User: A loop phenylalanine stands out at this site on my target, ribulose-phosphate 3-epimerase.

Target: MPSAVVAPSLLAADHGDFAGGIRTIEEAGLGWVHLDIMDGHFVPNISFGPQVIAALRPRTKLHFDVHLMLTHPDRFVAAFAQAGAERLTVHVEADHDVATTLAAIKAAGLQAGIAMNPDTDPRRLLPYLDDVDLALCMTVFPGFGGQAFMPAVLESIRFLTAERTRRGAGFRLEVDGGINTETGCLCRQAGADTFVAGTAFFKAPDRRAFAQSLTA

Starting minibinder: MSPVQLSAEEQRAFQKAWYALMRSGELAVAAELASLYQALLDLSEAARDDDDDDDDEASRRRYVRAFRPILARLRSLLKRVFRRASRHHHHHQ

Predicted complex (target, then binder):
């Protein structure tokens, strides 16, 4: 139902030149950037935080799609709102009262998202689907770029697609992990409409053509 | 260049082992496991980026030579973690 979107992940850009990564996304004609926030506890890596987002905010009009891979995402809603995030996506598996966190995100004037890991039962999202603008199905376990797509997640994508239809809901269905032309097609056929691509996007010989292949 | 790749099964095994080590407080072993996993991902990416087939037989052998010992060490750590988890489950019944 939502129009298709490609959101390149800045995690896969040159970390010494994030502004260059932003320009690359803009030159491909895209409107979103996916910003992966990792705390070293929820996932086995540390990425970047609100200061990077605040530095990038005035340099672009891109939509900031912020993915919080944090053990306690509820503690950082105000910080990311002040930094210029437009959507905060939090994990159902994280250590927080999910409903309270989603309400705080919306009270801060942001769009809210809910995410699940590949081995999480998508039924765990059911209580929250009327409270979010986006549901993220991770297609790899979060924490690293360059991991191979996990086809078993297609069942969760299909489940959430059917649930969106049953509710008459308008939330976006996002996928992140090992997304390229082939795996993007599989996810699109399963009902995904929002595609996070990292390494495959930044290393593509023709980034505009690559992005178009995900939405065709 | 497919011989230098981590499978979905290895990704899942890494994930489960890392969280088990973190929950048990074995932070140094968890860090070693994560470092080995990152090294394998880096080698896999480098092998994919090097797509000159005519010049790359020596390069391919170099990637496989670097990849195999790291993968063996990763697998050894995974076996230790899963053996420990199996004993723990057995004793709690």
């Amino acid at each position: 139902m939502p129009s298709a979107v490609v959101a390149p992940s800045l995690l896969a850009a040159d970390h010494g030149d994030f502004a260059g990564g932003i320009r690359t996304i803009e030159e491909a004609g895209l409107g979103w950037v996916h910003l992966d926030i990792m705390d070293g506890h929820f996932v086995p890596n540390i990425s970047f935080g609100p200061q990077v987002i605040a530095a990038l905010r005035p340099r672009t009009k891109l939509h900031f799609d912020v993915h919080l891979m944090l053990t306690h995402p509820d503690r950082f809603v105000a910080a990311f709102a002040q930094a210029g995030a437009e959507r905060l996506t939090v994990h159902v598996e994280a250590d927080h009262d999910v409903a309270t966190t989603l309400a705080a995100i919306k009270a801060a004037g942001l769009q809210a998202g809910i995410a699940m890991n590949p081995d999480t039962d998508p039924r765990r999202l059911l209580p929250y689907l009327d409270d979010v603008d986006l549901a993220l199905c991770m297609t790899v376990f979060p924490g690293f770029g360059g991991q191979a797509f996990m086809p078993a997640v297609l069942e969760s994508i299909r489940f959430l697609t059917a649930e969106r239809t049953r509710r008459g809901a308008g939330f976006r269905l996002e996928v992140d992990g090992g997304i390229n032309t082939e795996t993007g097609c599989l996810c699109r056929q399963a009902g995904a409409d929002t595609f996070v691509a990292g390494t495959a996007f930044f290393k593509a010989p023709d980034r505009r053509a690559f992005a178009q292949s995900l939405t065709a | 260049m497919s011989p230098v790749q981590l499978s979905a099964e290895e990704q899942r095994a890494f994930q489960k082992a890392w969280y088990a080590l973190m929950r048990s407080g074995e932070l140094a072993v968890a860090a070693e496991l994560a470092s080995l996993y990152q090294a394998l991902l880096d080698l896999s990416e480098a092998a994919r980026d090097d797509d000159d087939d005519d010049d790359d037989e020596a390069s391919r052998r170099r990637y496989v030579r670097a990849f195999r010992p790291i993968l063996a060490r990763l697998r050894s750590l995974l076996k230790r973690v899963f053996r420990r988890a199996s004993r723990h489950h057995h004793h709690h019944q």

How do they meet?

Advisor: That residue, target F144, touches F14 in binder helix 1 and Y37, Q38 and L41 in helix 2. Helix 1 also covers the target loops around P44 and F141. Every verdict on binding, like every structure here, comes from computation rather than measurement.

User: Could you help me understand how the binder mutations F14L and Y19I affect target recognition?

Advisor: Predicted recognition suffers. In a different pose, binder L14 keeps target F144 but loses P44. Lacking tyrosine's hydroxyl, binder I19 gives up a hydrogen bond to the target's F42 backbone and rests against F141 and M150.

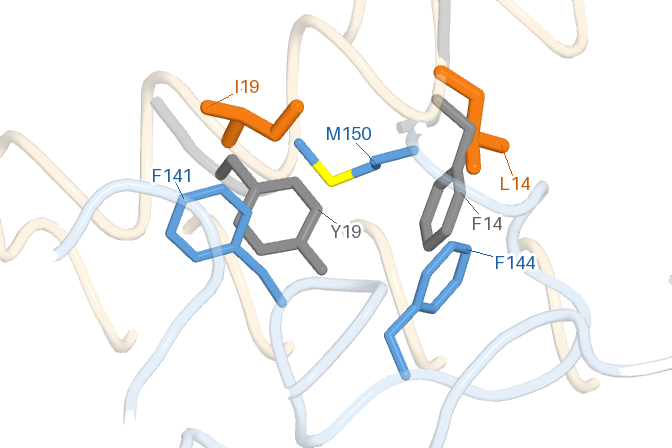
F14L and Y19I near target F141, F144 and M150, with the old binder overlaid on the new pose, old side chains gray, new ones orange and target residues blue. In every panel, a dashed line is a polar contact in that particular model; a bond that most other predictions lack is treated as absent in the text.

User: I only have budget for improvements. Does Q11S with Y19I qualify?

Advisor: It doesn't; predicted binding goes down. Binder Q11, in helix 1, hydrogen-bonds to the backbone of target F141 and A148. Serine, probably too short, merely touches F141, while binder I19 finds no steady partner.

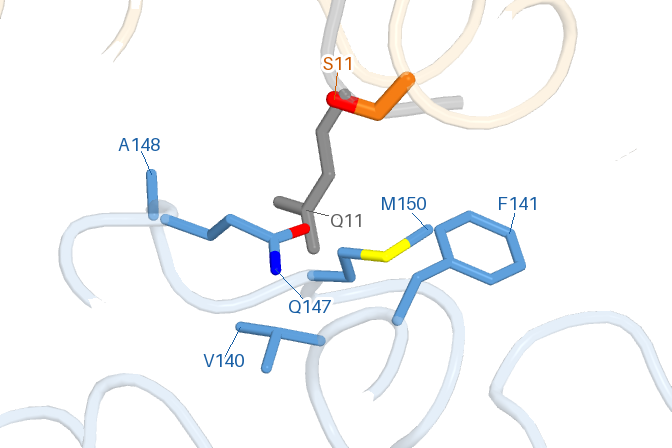
Q11S beside target V140, F141, Q147 and A148.

User: Briefly: W18Y plus Q38W, and binding?

Advisor: They impair it, as modelled. Binder Y18 and W38 gain hydrogen bonds to the backbone of target G40 and P44, respectively. However, binder Q11 loses its bond to target A148, Y19 its bond to F42, and F14 its contact with F144, which may outweigh those gains.

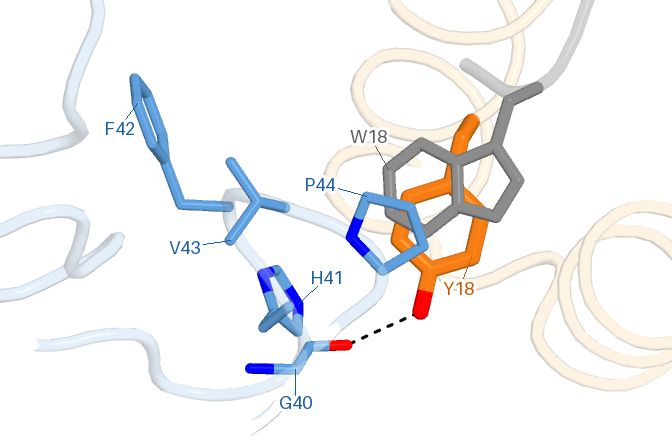
W18Y beside target G40, H41, V43 and P44.

User: Would L6I with Y19R disrupt binding?

Advisor: No, it enhances predicted binding. Binder R19 trades tyrosine's contacts with target F42 for a salt bridge to D119, and binder W18 picks up F42. Binder loop residue 6 still only grazes target A148, so the charge pairing seems the likelier cause, though it isn't isolated. Both mutations carry forward.

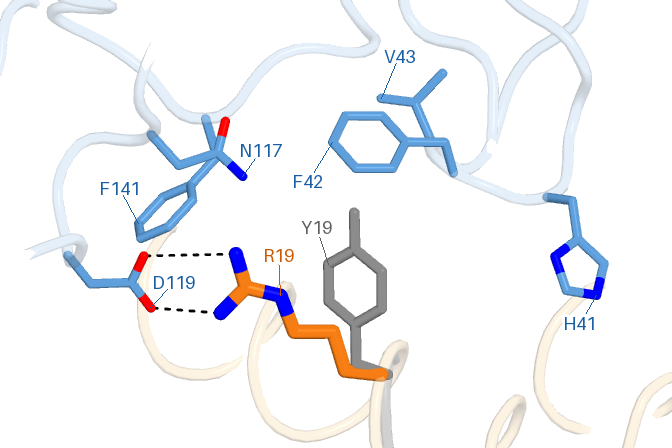
Y19R near target F42, N117 and D119.

User: True or false: against the best design so far, R12S, R19E, L41Y and D49T change binding very little.

Advisor: False; predicted binding deteriorates sharply. Binder E19 loses the bridge to target D119, whose charge it now shares, and S12 barely reaches target F141 and M150. Binder Y41 bonds to the target's G145 backbone, but helix 2 loses its salt bridges to target K203.

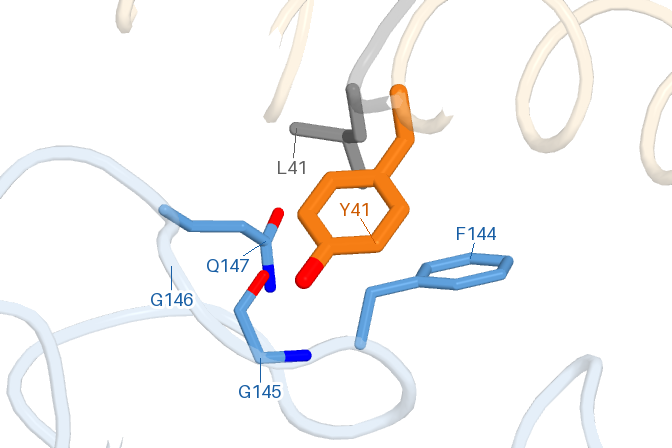
L41Y beside target F144, G145 and G146.

User: Is the Q11N, M22D, Y37M, E45Q variant a stronger binder?

Advisor: No, it's predicted to be weaker. The shorter binder N11 bonds to target Q147 instead of the F141 and A148 backbone. Binder M37 loses target Q147, and neutral Q45 cannot form the salt bridge to K203. Binder D22 gains a hydrogen bond to target H41, but R19's bridge disappears.

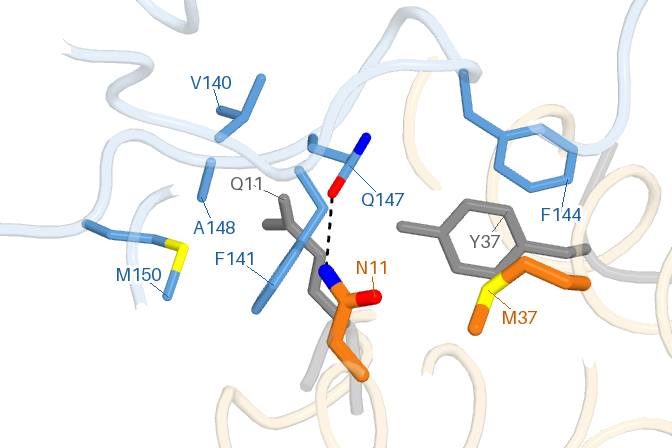
Q11N and Y37M near target F141, F144, Q147 and A148.

User: What do Q11Y, F14L, R19Q and L41M do to recognition?

Advisor: Modelled recognition suffers badly. The pose shifts: binder Y11 lies against target F144 and Q147 without glutamine's backbone bonds, L14 loses P44, and M41 moves to G146. Uncharged binder Q19 bonds to the target's F42 backbone instead of pairing with D119.

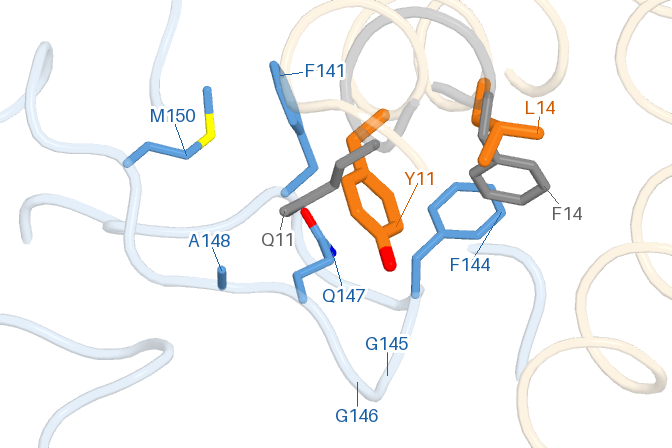
Q11Y and F14L near target F141, F144 and Q147.

User: Does R12Y, F14L, R19E and Y37E together merit my budget?

Advisor: No; predicted binding falls steeply. This trial yields no reliable pose, so contacts cannot explain it. Removing both binder rings that meet target F144 and reversing the charge facing D119 are plausible liabilities.

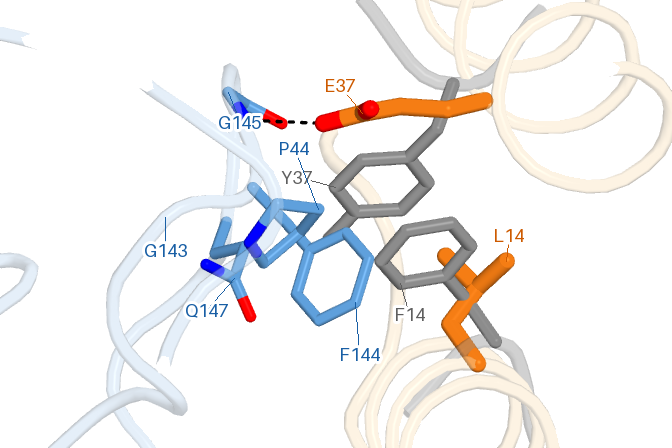
Y37E and F14L with target P44, F144 and Q147.

User: In short: F14L, R19Y, M22L and Y37H?

Advisor: They greatly impair predicted binding. Binder L22 gains packing against target H41, and Y19 recovers the F42 backbone bond in place of the salt bridge. But binder L14 has no stable contact, H37 keeps only target F144, and Q11 lets go of target V140 and F141.

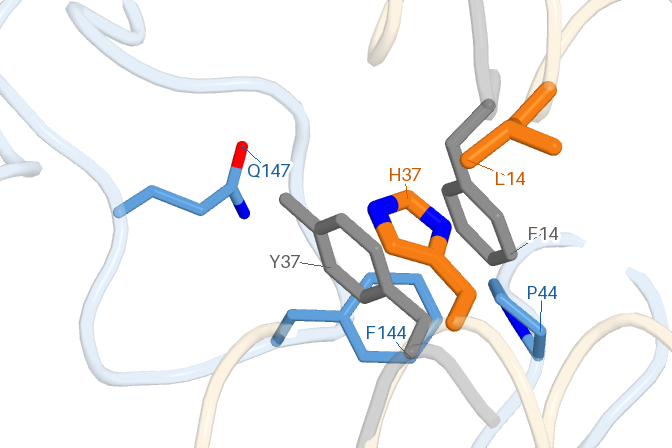
Y37H and F14L near target P44, F144 and Q147.

User: Would F14L with R19G disrupt binding?

Advisor: Yes, severely, in the prediction. Glycine has no side chain to pair with target D119, and binder L14 loses target P44 and F144. The pose shifts, bringing binder W18 onto target F144 while Q11 comes off V140 and F141.

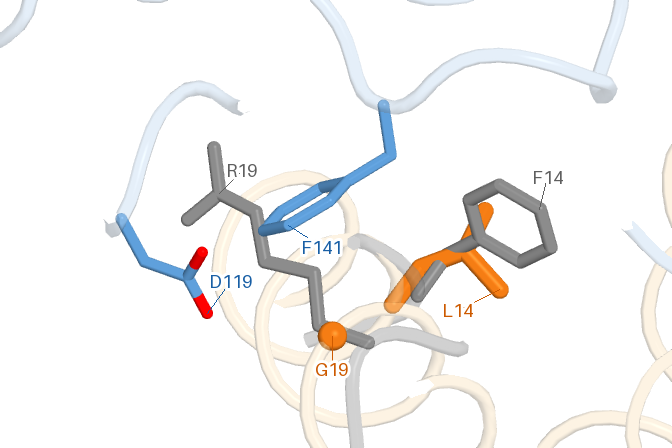
R19G and F14L with target D119 and F141, the old binder overlaid on the new pose.

User: True or false: Q11F with L41R changes little.

Advisor: False; computed binding deteriorates greatly. Binder F11 touches target F141, F144 and Q147, but its ring cannot replace the amide's hydrogen bonds. Binder R41 bonds to the target's G145 backbone, while binder E45 loses target K203.

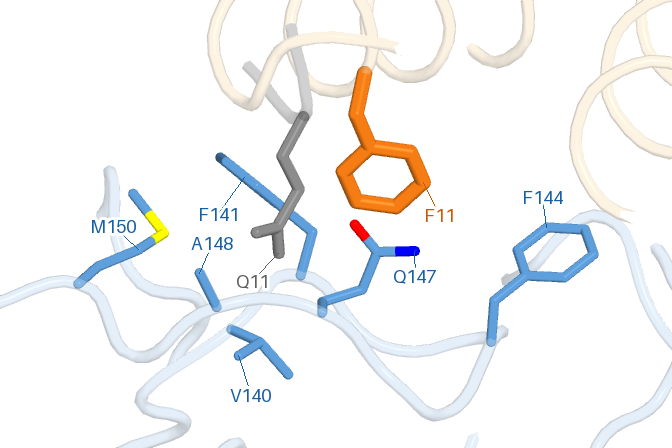
Q11F among target F141, F144, Q147 and A148.

User: Is the F14V, L41A, E45D, R48I variant stronger?

Advisor: No, it's predicted to be far weaker. Binder positions 14, 41 and 45 all shorten and lose steady contact, suggesting they no longer reach target P44, F144, Q147 and K203. Binder I48 only brushes K203.

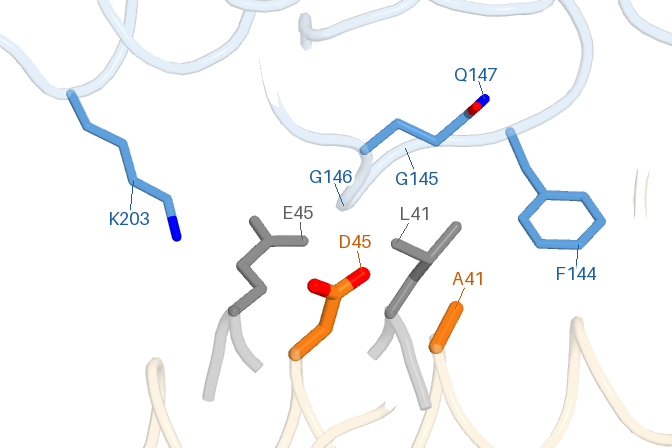
L41A and E45D near target F144, Q147 and K203.

User: How does recognition respond to Q11G, F14W, Q15Y and E45L?

Advisor: It suffers in the model. Binder W14 retains target P44 and F144, and Y15 adds a bond to the target's F42 backbone. Yet binder G11 loses glutamine's hydrogen bonds and L45 the bridge to target K203. In the shifted pose, binder R12 and K16 replace R19 at target D119.

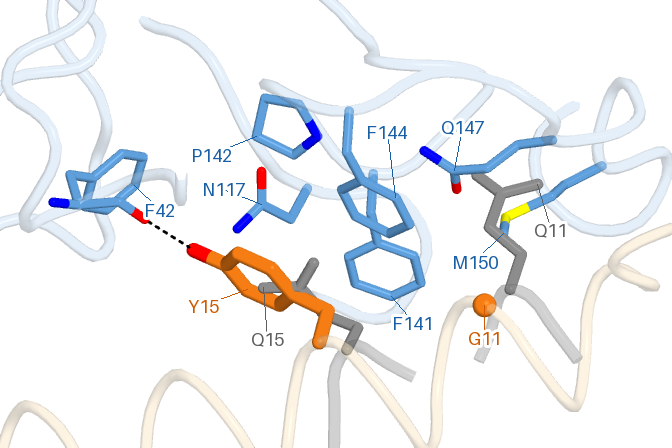
Q11G and Q15Y near target F42, F141, F144 and Q147.

User: Does R12I with F14E qualify for my budget?

Advisor: It doesn't; expected binding drops heavily. No dependable pose emerges to explain why, though placing a charge where binder F14 meets nonpolar target P44 and F144 is probably costly.

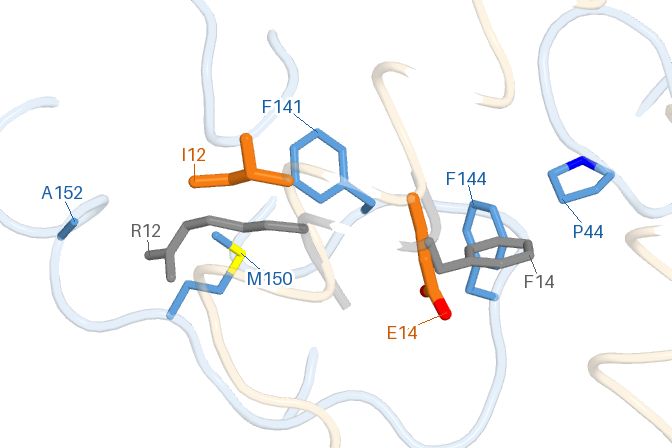
R12I and F14E with target P44, F141, F144 and M150.

User: Briefly: Q5I, R12M, Q15M and L41S?

Advisor: They improve predicted binding, and all carry forward. The flexible, nonpolar binder M12 and M15 keep target F141 and add D119 and P44, respectively. Binder I5 settles against target Q147 and A148, while neighbouring I6 pairs backbone to backbone with target G146 and A148. Binder S41 keeps target F144 and bonds to the G145 backbone, although binder E45's salt bridge goes. No single mutation can take the credit.

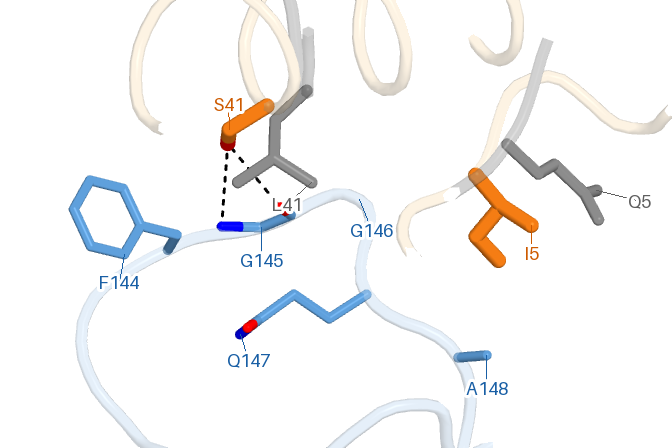
L41S and Q5I along target F144 through A148.

User: Would adding A34T and D54G disrupt binding?

Advisor: No, predicted binding is enhanced, so both stay. The contacts don't explain it: binder T34 in helix 2 skims target P44 and F144 just as alanine does, and loop position 54 has no steady target contact either way.

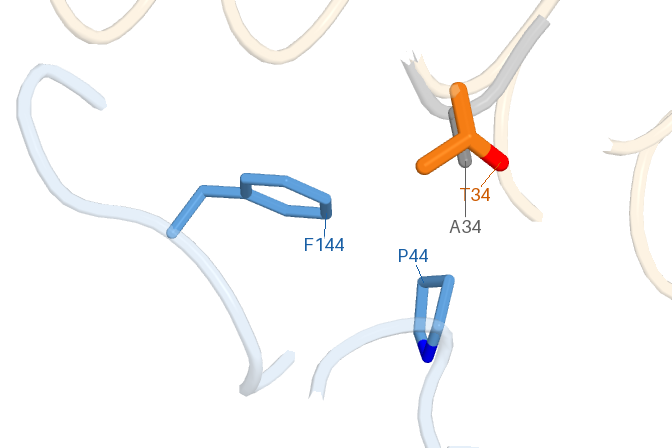
A34T near target P44 and F144.

User: Which design is best overall?

Advisor: The one carrying Q5I, L6I, R12M, Q15M, Y19R, A34T, L41S and D54G. Its predicted binding is far better than the start's, with a confidently modelled interface.

Final sequence: MSPVIISAEEQMAFMKAWRALMRSGELAVAAELTSLYQALSDLSEAARDDDDDGDDEASRRRYVRAFRPILARLRSLLKRVFRRASRHHHHHQ

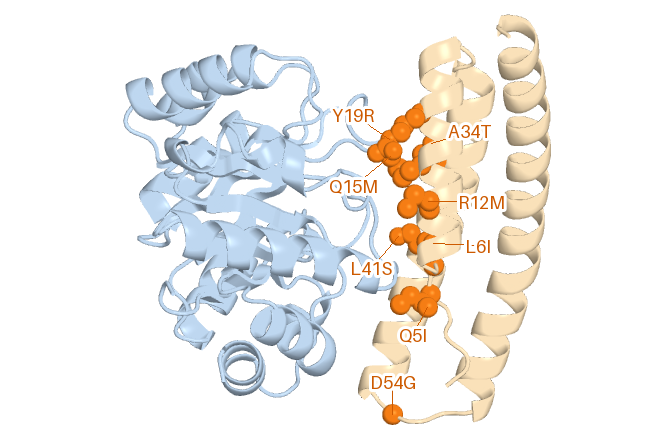
The final complex, with the target pale blue, the binder pale orange and side chains that differ from the start as orange spheres.

User: What does this target want from a binder?

Advisor: The predictions favor glutamine at binder position 11, bonding to the target's F141 and A148 backbone, and aromatic rings at 14, 18 and 37, covering the target's P44 and F144 region. They favor arginine at 19 opposite target D119, methionines at 12 and 15 against F141, and isoleucines at 5 and 6 plus serine at 41 along the target's F144 to A148 loop. Binder D49 keeps a salt bridge to target K203.

They disfavor replacing binder Q11 or Y37, removing the ring at 14, and putting an acid at 19. Every trial combines mutations, so these preferences are inferences from recurring patterns.